The target is a bacterial protein N-acetyltransferase of the RimJ/RimL family.

Target sequence: MFQLETPQLVLRELTEEDAPLMLAVLNDADFLRNVGDRGVRTVDDARRYIVDGPMAMYRQYGFGMYRVELKDGTAIGLCGLVKRDGLDDVDIGFAFLPDFRGQGYALEAAEAVMQYAREQVALKRVVAITLPDNTPSVRLLEKIGLQPEGRITLPNDDDELLLMGWSATPTKN

Starting nanobody (VHH), numbered sequentially along the chain: QLQLVESGGGLVQAGGSMRLSCAASRNVDIFLMGWHRQAPGKQRELVAKIYGESTDYADSVKGRFTISRDNTKNTVYLQMNSLKVEDTAVYYCAAKDYYGIRNYWGQGTQVTVSS

A model of the two together, with the target as the first chain:
């Protein structure tokens, strides 16, 4: 069973039992403003979303968005790797419940996911997309090693998104 | 690859009704499906969307428009009742999968409401 441990956190695969967490994250005001509305409104919707999204991605790619929890099992958010239709590279994403922001949890989780991406998944490149004015996310992405690489516009959105990226440094033989 | 084809648009008198259809080239059960519209000189706007059994509507169409789906036909519908001149627009079907960063769009169908 896949699991990442950090000093304060456990990251693990989502299951259908995590539908309440998913519903809360997808309907959080900051998520709706910065990421968008996925149309998920009920626990049954969230269960479907988990099956169709993260659970399918674990089977297809061996990675995905993970449940982030404290050592006592308290669910605090999501963090993980996503292969998106429309991007060439694997993307890192994170979304934390309001009570667990501003305490270093997102950085700790994202650092662990980046280490997993580099060392176990052996990715040569990881990207992220975010609104340019989402300053907390941009700063966190910089702290985990991503740098701005330009702007992109999605087809159904007039807003420009900031593309950030990290690429592996070649090793000397 | 997903293709979406709208049909059912045309001319209708104010107060009338019309049903738009969006046929998908494959199963869209896991997609967020929606209808958008663009009036002349205006930006495209969301009209209605459906995920699973949950629906949402723009305030301007609540009570008059109904989005629905028939998963056996891979088809999404927009039933438009009590049409107003301001409903005149090109209507587009849209689909977004769980991890997609872009919508798949149909070509659009014109709806014209005459007074």
């Amino acid at each position: 069973m896949f699991q990442l441990e950090t000093p304060q956190l456990v990251l693990r695969e989502l299951t259908e039992e995590d539908a309440p967490l998913m519903l809360a994250v997808l309907n959080d005001a900051d998520f709706l403003r910065n990421v968008g509305d996925r149309g998920v409104r009920t626990v049954d919707d969230a269960r479907r979303y988990i099956v169709d999204g993260p659970m399918a991605m674990y089977r297809q790619y061996g990675f995905g968005m993970y449940r982030v929890e404290l050592k006592d099992g308290t669910a605090i958010g999501l963090c993980g790797l996503v292969k998106r239709d429309g991007l060439d590279d694997v993307d890192i994403g994170f979304a934390f419940l309001p009570d667990f922001r501003g305490q270093g949890y997102a950085l700790e989780a994202a650092e662990a996911v980046m280490q997993y991406a580099r060392e176990q998944v052996a990715l040569k490149r990881v990207v992220a997309i975010t609104l340019p004015d989402n300053t907390p996310s941009v700063r966190l992405l910089e702290k985990i090693g991503l740098q701005p690489e330009g702007r992109i516009t999605l087809p159904n959105d007039d807003d420009e998104l900031l593309l950030m990226g990290w690429s592996a440094t070649p090793t000397k033989n | 690859q997903l293709q979406l084809v709208e049909s059912g648009g045309g001319l209708v008198q104010a107060g009338g009704s019309m049903r738009l259809s969006c046929a998908a080239s494959r199963n869209v059960d896991i997609f967020l499906m929606g209808w958008h519209r663009q009036a002349p000189g205006k930006q495209r706007e969301l009209v209605a969307k459906i995920y699973g059994e949950s629906t949402d509507y723009a305030d301007s169409v609540k009570g008059r428009f109904t989005i629905s789906r028939d998963n056996t036909k891979n088809t999404v519908y927009l039933q438009m009742n009590s049409l107003k001149v301001e409903d005149t627009a090109v209507y587009y079907c849209a689909a977004k999968d769980y991890y997609g960063i872009r919508n798949y769009w149909g070509q659009g169908t014109q709806v014209t409401v005459s007074s």

All structures and outcomes described here come from computation, and none has been measured experimentally.

The first mutant carries S54N in CDR2 of the binder, where the serine rests against target R41 and hydrogen-bonds to target D45. It scores far below its parent, the starting design. No reliable complex is predicted, which suggests that even a modestly larger polar side chain cannot take the serine's place.

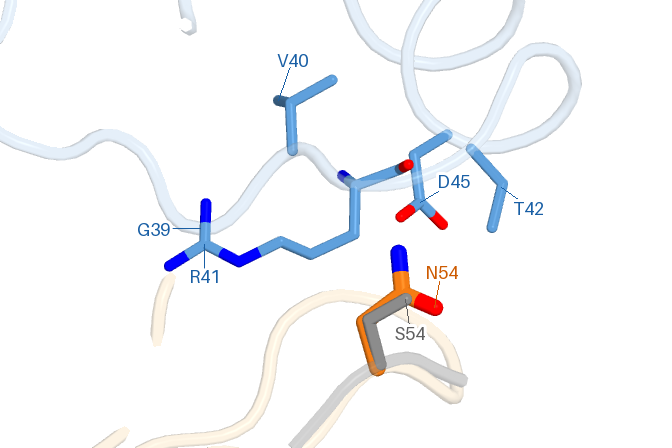
S54N is overlaid on the parent's pose near target G39, V40, R41, T42 and D45, with the old side chain gray, the new one orange and target residues blue. Only one of the repeated predictions is pictured each time, with dashes for its possible hydrogen bonds; the text follows the consensus of the predictions, so the two can differ.

In CDR3, N103R replaces an asparagine that lies against target N156. Predicted affinity is lower than the parent's. The arginine only grazes target P155. The backbone of binder Y98 gains a hydrogen bond to target R38, but binder Y51 and I101 lose contact with target R48 and L154, respectively, and the lost packing probably outweighs that gain.

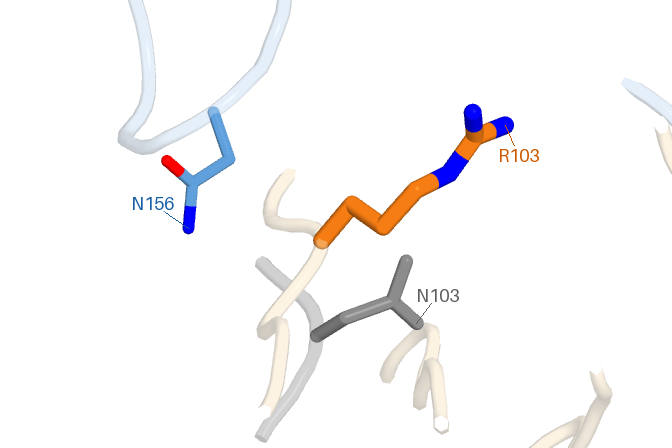
N103R is shown beside target N156.

Y51R alters a CDR2 tyrosine that contacts target G39, V40, D45, R48 and Y49 and hydrogen-bonds to the backbone of Y49. The mutant is a far poorer predicted binder and has no dependable pose. A flexible, charged chain probably cannot cover this surface as the aromatic ring does.

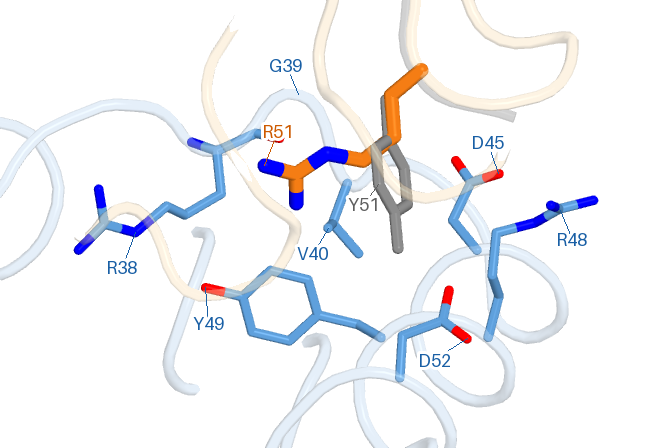
Y51R is overlaid on the parent's pose among target R38, G39, V40, D45, R48, Y49 and D52.

S54R puts arginine in place of the serine that touches target R41 and D45. In silico, it underperforms the parent by a wide margin. The binder cannot be placed with confidence. Although arginine could in principle pair with D45, its length and the neighboring positive charge of R41 likely work against it.

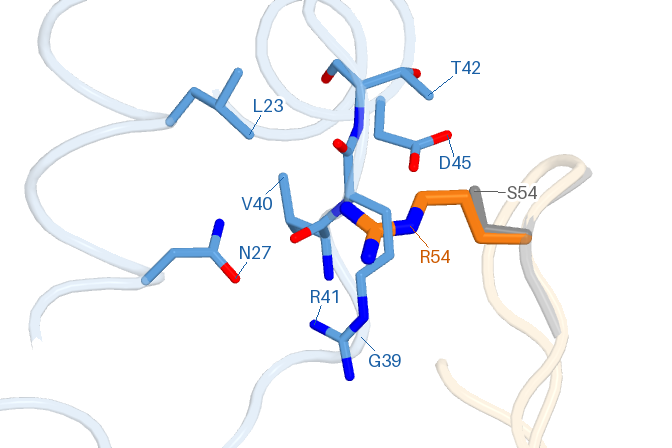
S54R is laid onto the parent's pose with target L23, N27, G39, V40, R41, T42 and D45.

With S54F, an aromatic ring replaces the same serine beside target R41 and D45. Predicted affinity is much lower, and no convincing complex emerges. Phenylalanine has no side-chain donor for D45 and probably crowds the site.

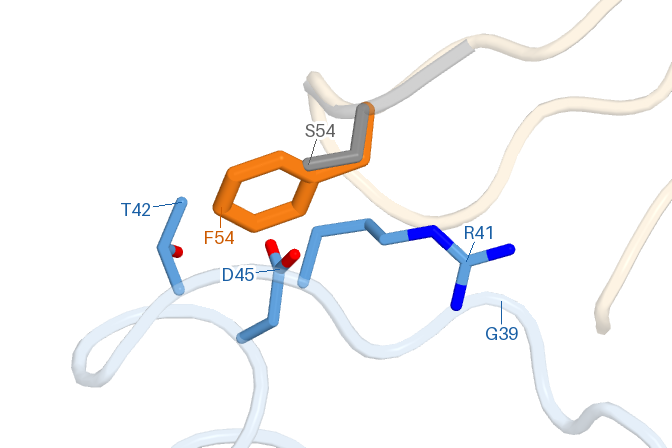
S54F is superimposed on the parent's pose near target G39, R41, T42 and D45.

N103Y exchanges the CDR3 asparagine next to target N156 for tyrosine. This mutant scores below the parent. The ring only brushes target P155 and N156, and binder R102 loses its packing against P155, although the backbone of binder Y98 gains a hydrogen bond to target R38. The compact asparagine seems to fit this loop better than either larger residue.

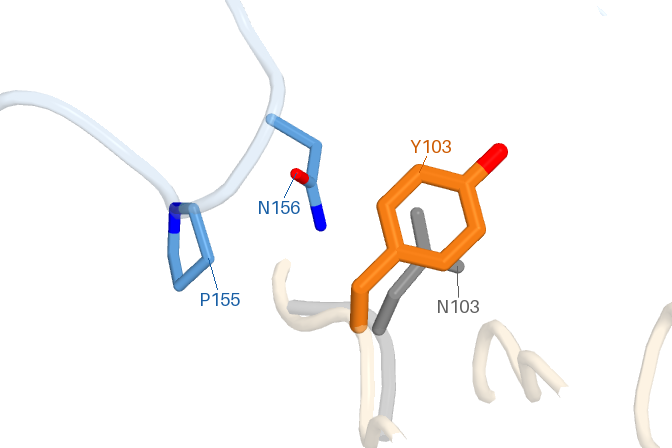
N103Y is shown with target P155 and N156.

In CDR1, I30S changes an isoleucine that sits against target D52. The mutant outperforms the parent in silico and becomes the new parent. Serine keeps the same contact, so no new interaction explains the gain, but a small polar group may be a better neighbor for a carboxylate than a branched hydrocarbon is.

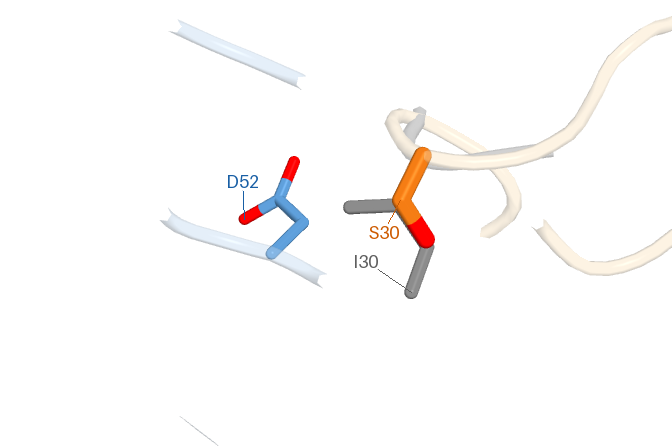
I30S is shown next to target D52.

Y51K, made on the I30S background, removes the ring that lies across target G39, V40, D45 and Y49 and hydrogen-bonds to the Y49 backbone. Predicted affinity is far lower, with no trustworthy pose. Like arginine, lysine trades a flat aromatic surface for a flexible cation, which is probably ill suited to a patch flanked by target arginines.

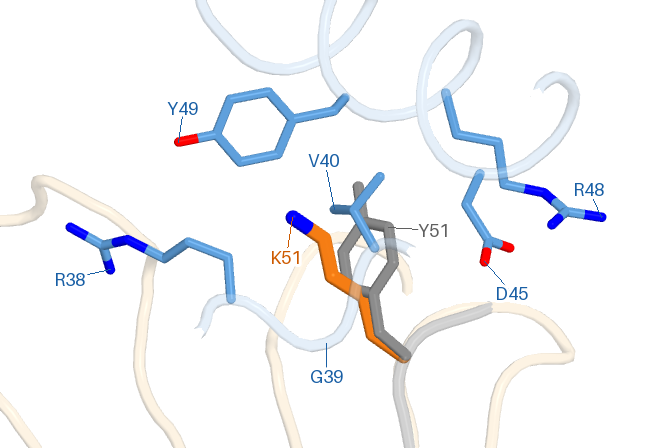
Y51K is overlaid on the parent's pose among target R38, G39, V40, D45, R48 and Y49.

I101Y enlarges a CDR3 residue nestled among target R84, L87, I129 and L154. The result is a poorer predicted binder. Tyrosine retains R84, I129 and L154 but loses L87, suggesting that this largely hydrophobic patch accommodates a branched aliphatic chain better than a long ring with a polar tip.

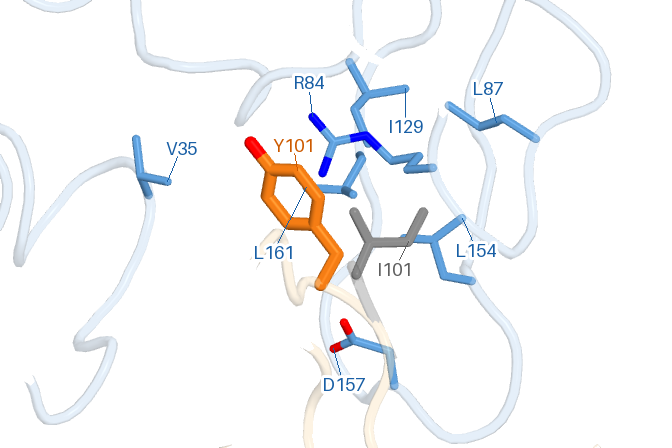
I101Y is shown with target V35, R84, L87, I129, L154, D157 and L161.

S54R recurs, now in the parent carrying I30S, where S54 still contacts target R41 and hydrogen-bonds to target D45. It scores far below that parent and again yields no reliable complex. Together with the asparagine and phenylalanine mutants, this points to a need for a small side chain that can bond to D45.

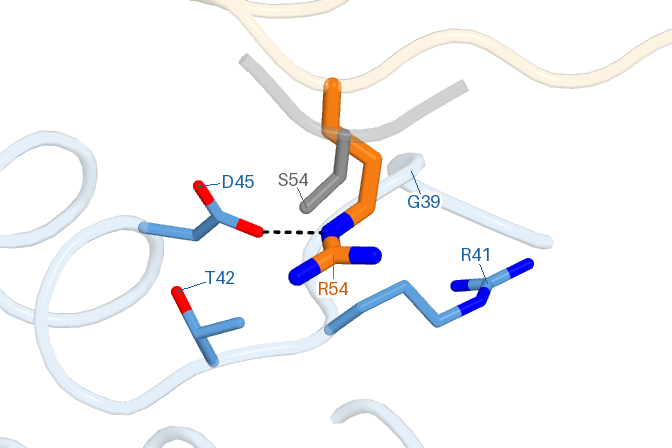
S54R is shown near target G39, R41, T42 and D45.

Y98F removes the hydroxyl from a CDR3 tyrosine that leans on target Y49 and G53 and hydrogen-bonds through its own backbone to Y49. The mutant underperforms in silico. The ring keeps its packing partners, but the hydrogen bond disappears and binder I101 loses target L87, while binder R26 gains a salt bridge to target D85. Because the lost bond involves the backbone, the hydroxyl may act indirectly by positioning the loop.

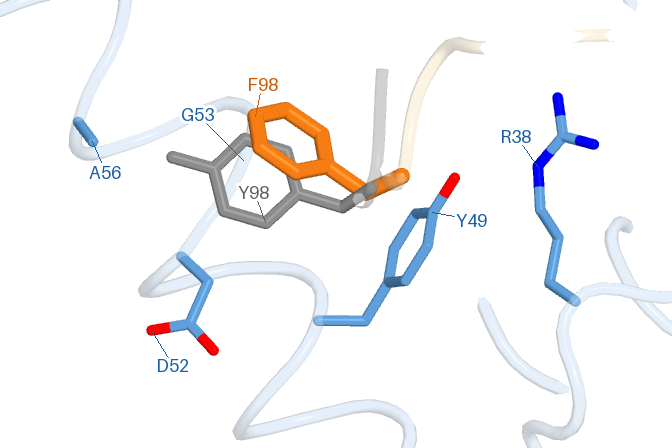
Y98F is shown among target R38, Y49, D52, G53 and A56.

R102G removes a CDR3 side chain that rests on target P155. Predicted affinity is higher, and the substitution is carried forward with I30S. Glycine itself only skims target L154, but contacts shift along the loop. Binder Y98 gains packing against target M57 and loses its backbone bond to target Y49. Binder Y99 forms a backbone-to-backbone hydrogen bond with target D85, giving up contact with target V82 and a backbone bond to target R84. Glycine's flexibility may let CDR3 settle more favorably.

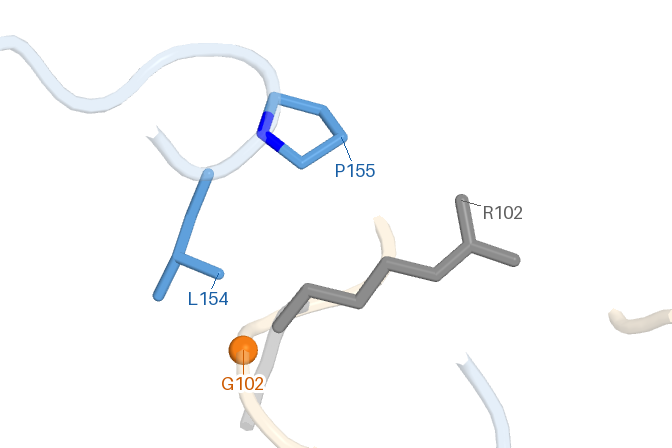
R102G is shown beside target L154 and P155.

Y98F is then made in the I30S+R102G parent, where the tyrosine touches target Y49, G53, P54 and M57. This mutant is a poorer predicted binder than its parent. Phenylalanine holds only Y49 and G53, so in both backgrounds the hydroxyl appears to help seat the residue against the target helix.

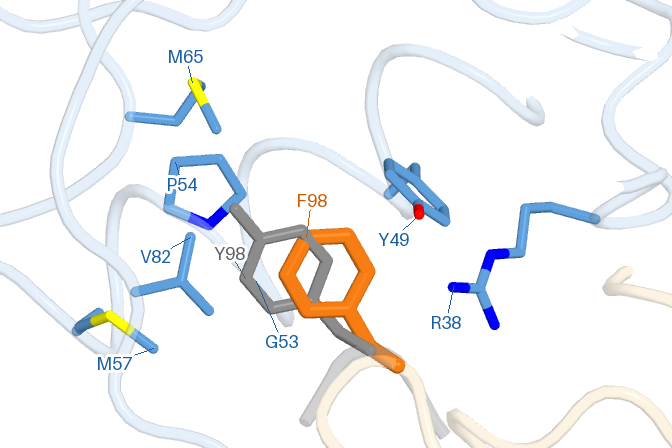
Y98F is shown with target R38, Y49, G53, P54, M57, M65 and V82.

K96Y replaces a CDR3 lysine that lies close to the like-charged target R38. The mutant scores far below the parent, and its placement on the target is uncertain. The contacts do not explain this, since removing a repulsion would be expected to help. The lysine may support the loop's shape, or tyrosine may be too bulky here.

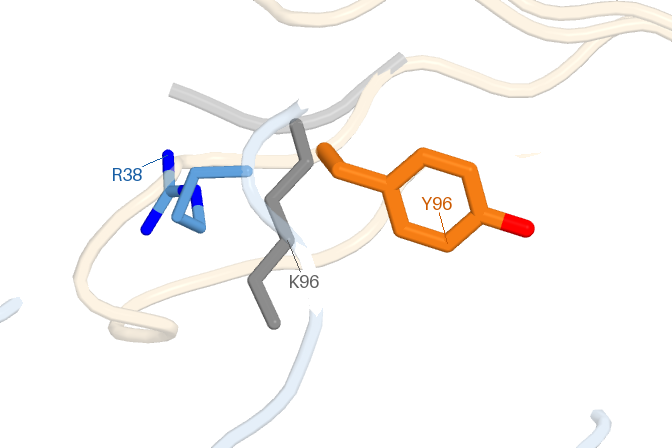
K96Y is laid onto the parent's pose beside target R38.

G100S adds a small side chain to a CDR3 glycine in marginal contact with target R84 and D85. The mutant is a better predicted binder, so G100S joins I30S+R102G in the parent. Serine only grazes R84, leaving the gain unexplained by direct contacts. One possibility is that it steadies the loop by restricting the backbone.

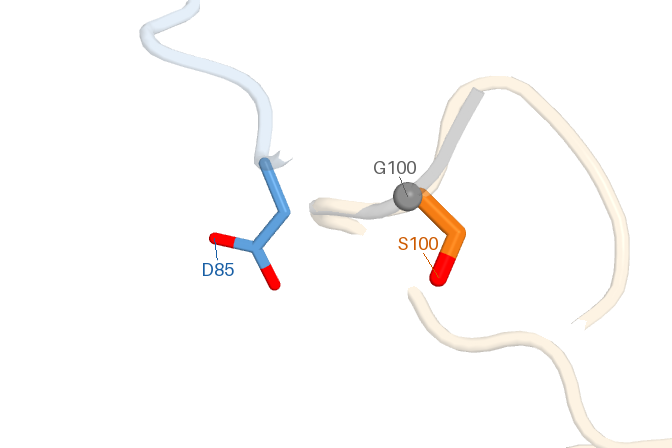
G100S is shown next to target D85.

Y99T shortens a CDR3 residue that lies against target M57 and shares a backbone-to-backbone hydrogen bond with target D85. Predicted affinity is essentially unchanged, and the parent is retained. Threonine loses M57 but keeps the backbone bond, contacts target R84 and adds a hydrogen bond to D85. These gains plausibly offset the loss of the ring.

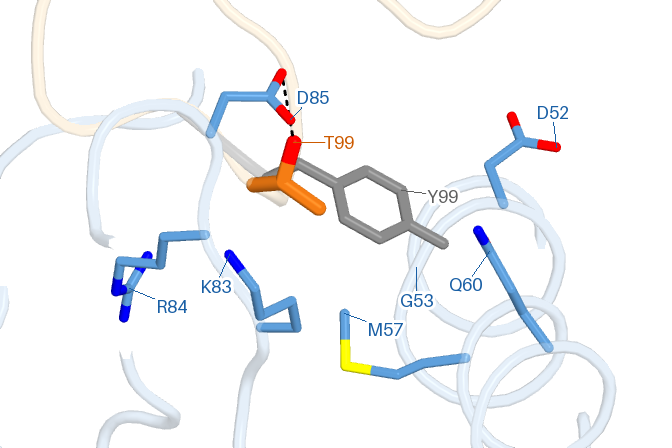
Y99T is shown among target D52, G53, M57, Q60, K83, R84 and D85.

Y104H changes a CDR3 tyrosine that hydrogen-bonds to target D85. It scores about level with the parent and is not carried forward. Histidine makes no persistent contact with the target, which suggests that the tyrosine's bond contributes little.

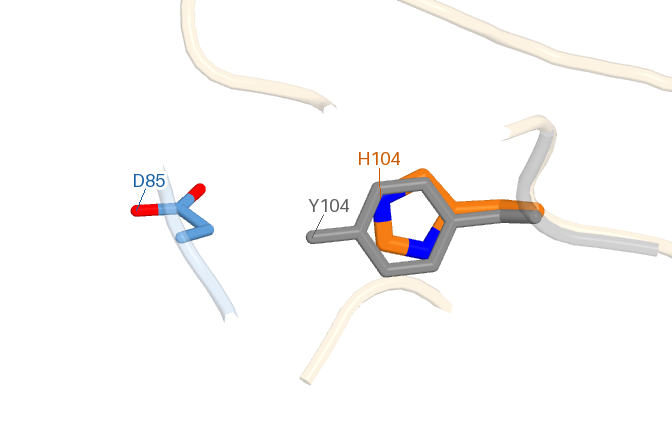
Y104H is shown with target D85.

The best design overall is I30S+G100S+R102G, which is a far better predicted binder than the starting nanobody and has a confidently modelled interface.

Final sequence: QLQLVESGGGLVQAGGSMRLSCAASRNVDSFLMGWHRQAPGKQRELVAKIYGESTDYADSVKGRFTISRDNTKNTVYLQMNSLKVEDTAVYYCAAKDYYSIGNYWGQGTQVTVSS

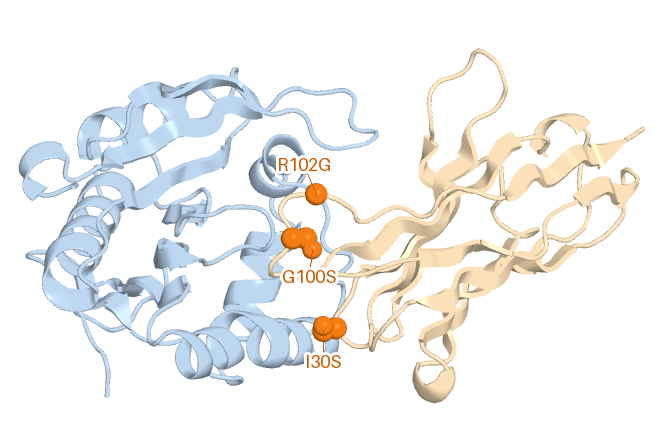
The whole final complex is shown with the target pale blue, the binder pale orange and the side chains that differ from the start as orange spheres.

Against this target, the predictions favor an interface carried by CDR2 and CDR3. In CDR2, they favor tyrosine at 51, spanning the target loop and helix from G39 to Y49, and serine at 54, bonding to target D45. Binder K49 and D56 add salt bridges to target D37 and R41, respectively, although neither is varied here. In CDR3, tyrosine is preferred to phenylalanine at 98, against the target helix from Y49 to M57, and isoleucine to tyrosine at 101, against target R84, L87 and L154. Lysine at 96 and asparagine at 103 are also best retained.

Around these contacts, small residues are favored: serine at 30 beside target D52, serine at 100 and glycine at 102. Binder position 99 tolerates threonine, which preserves the backbone bond to target D85, and 104 tolerates histidine. The predictions argue most strongly against enlarging S54, replacing Y51 with a positively charged residue or placing tyrosine at 96, and more moderately against bulky side chains at 101 and 103.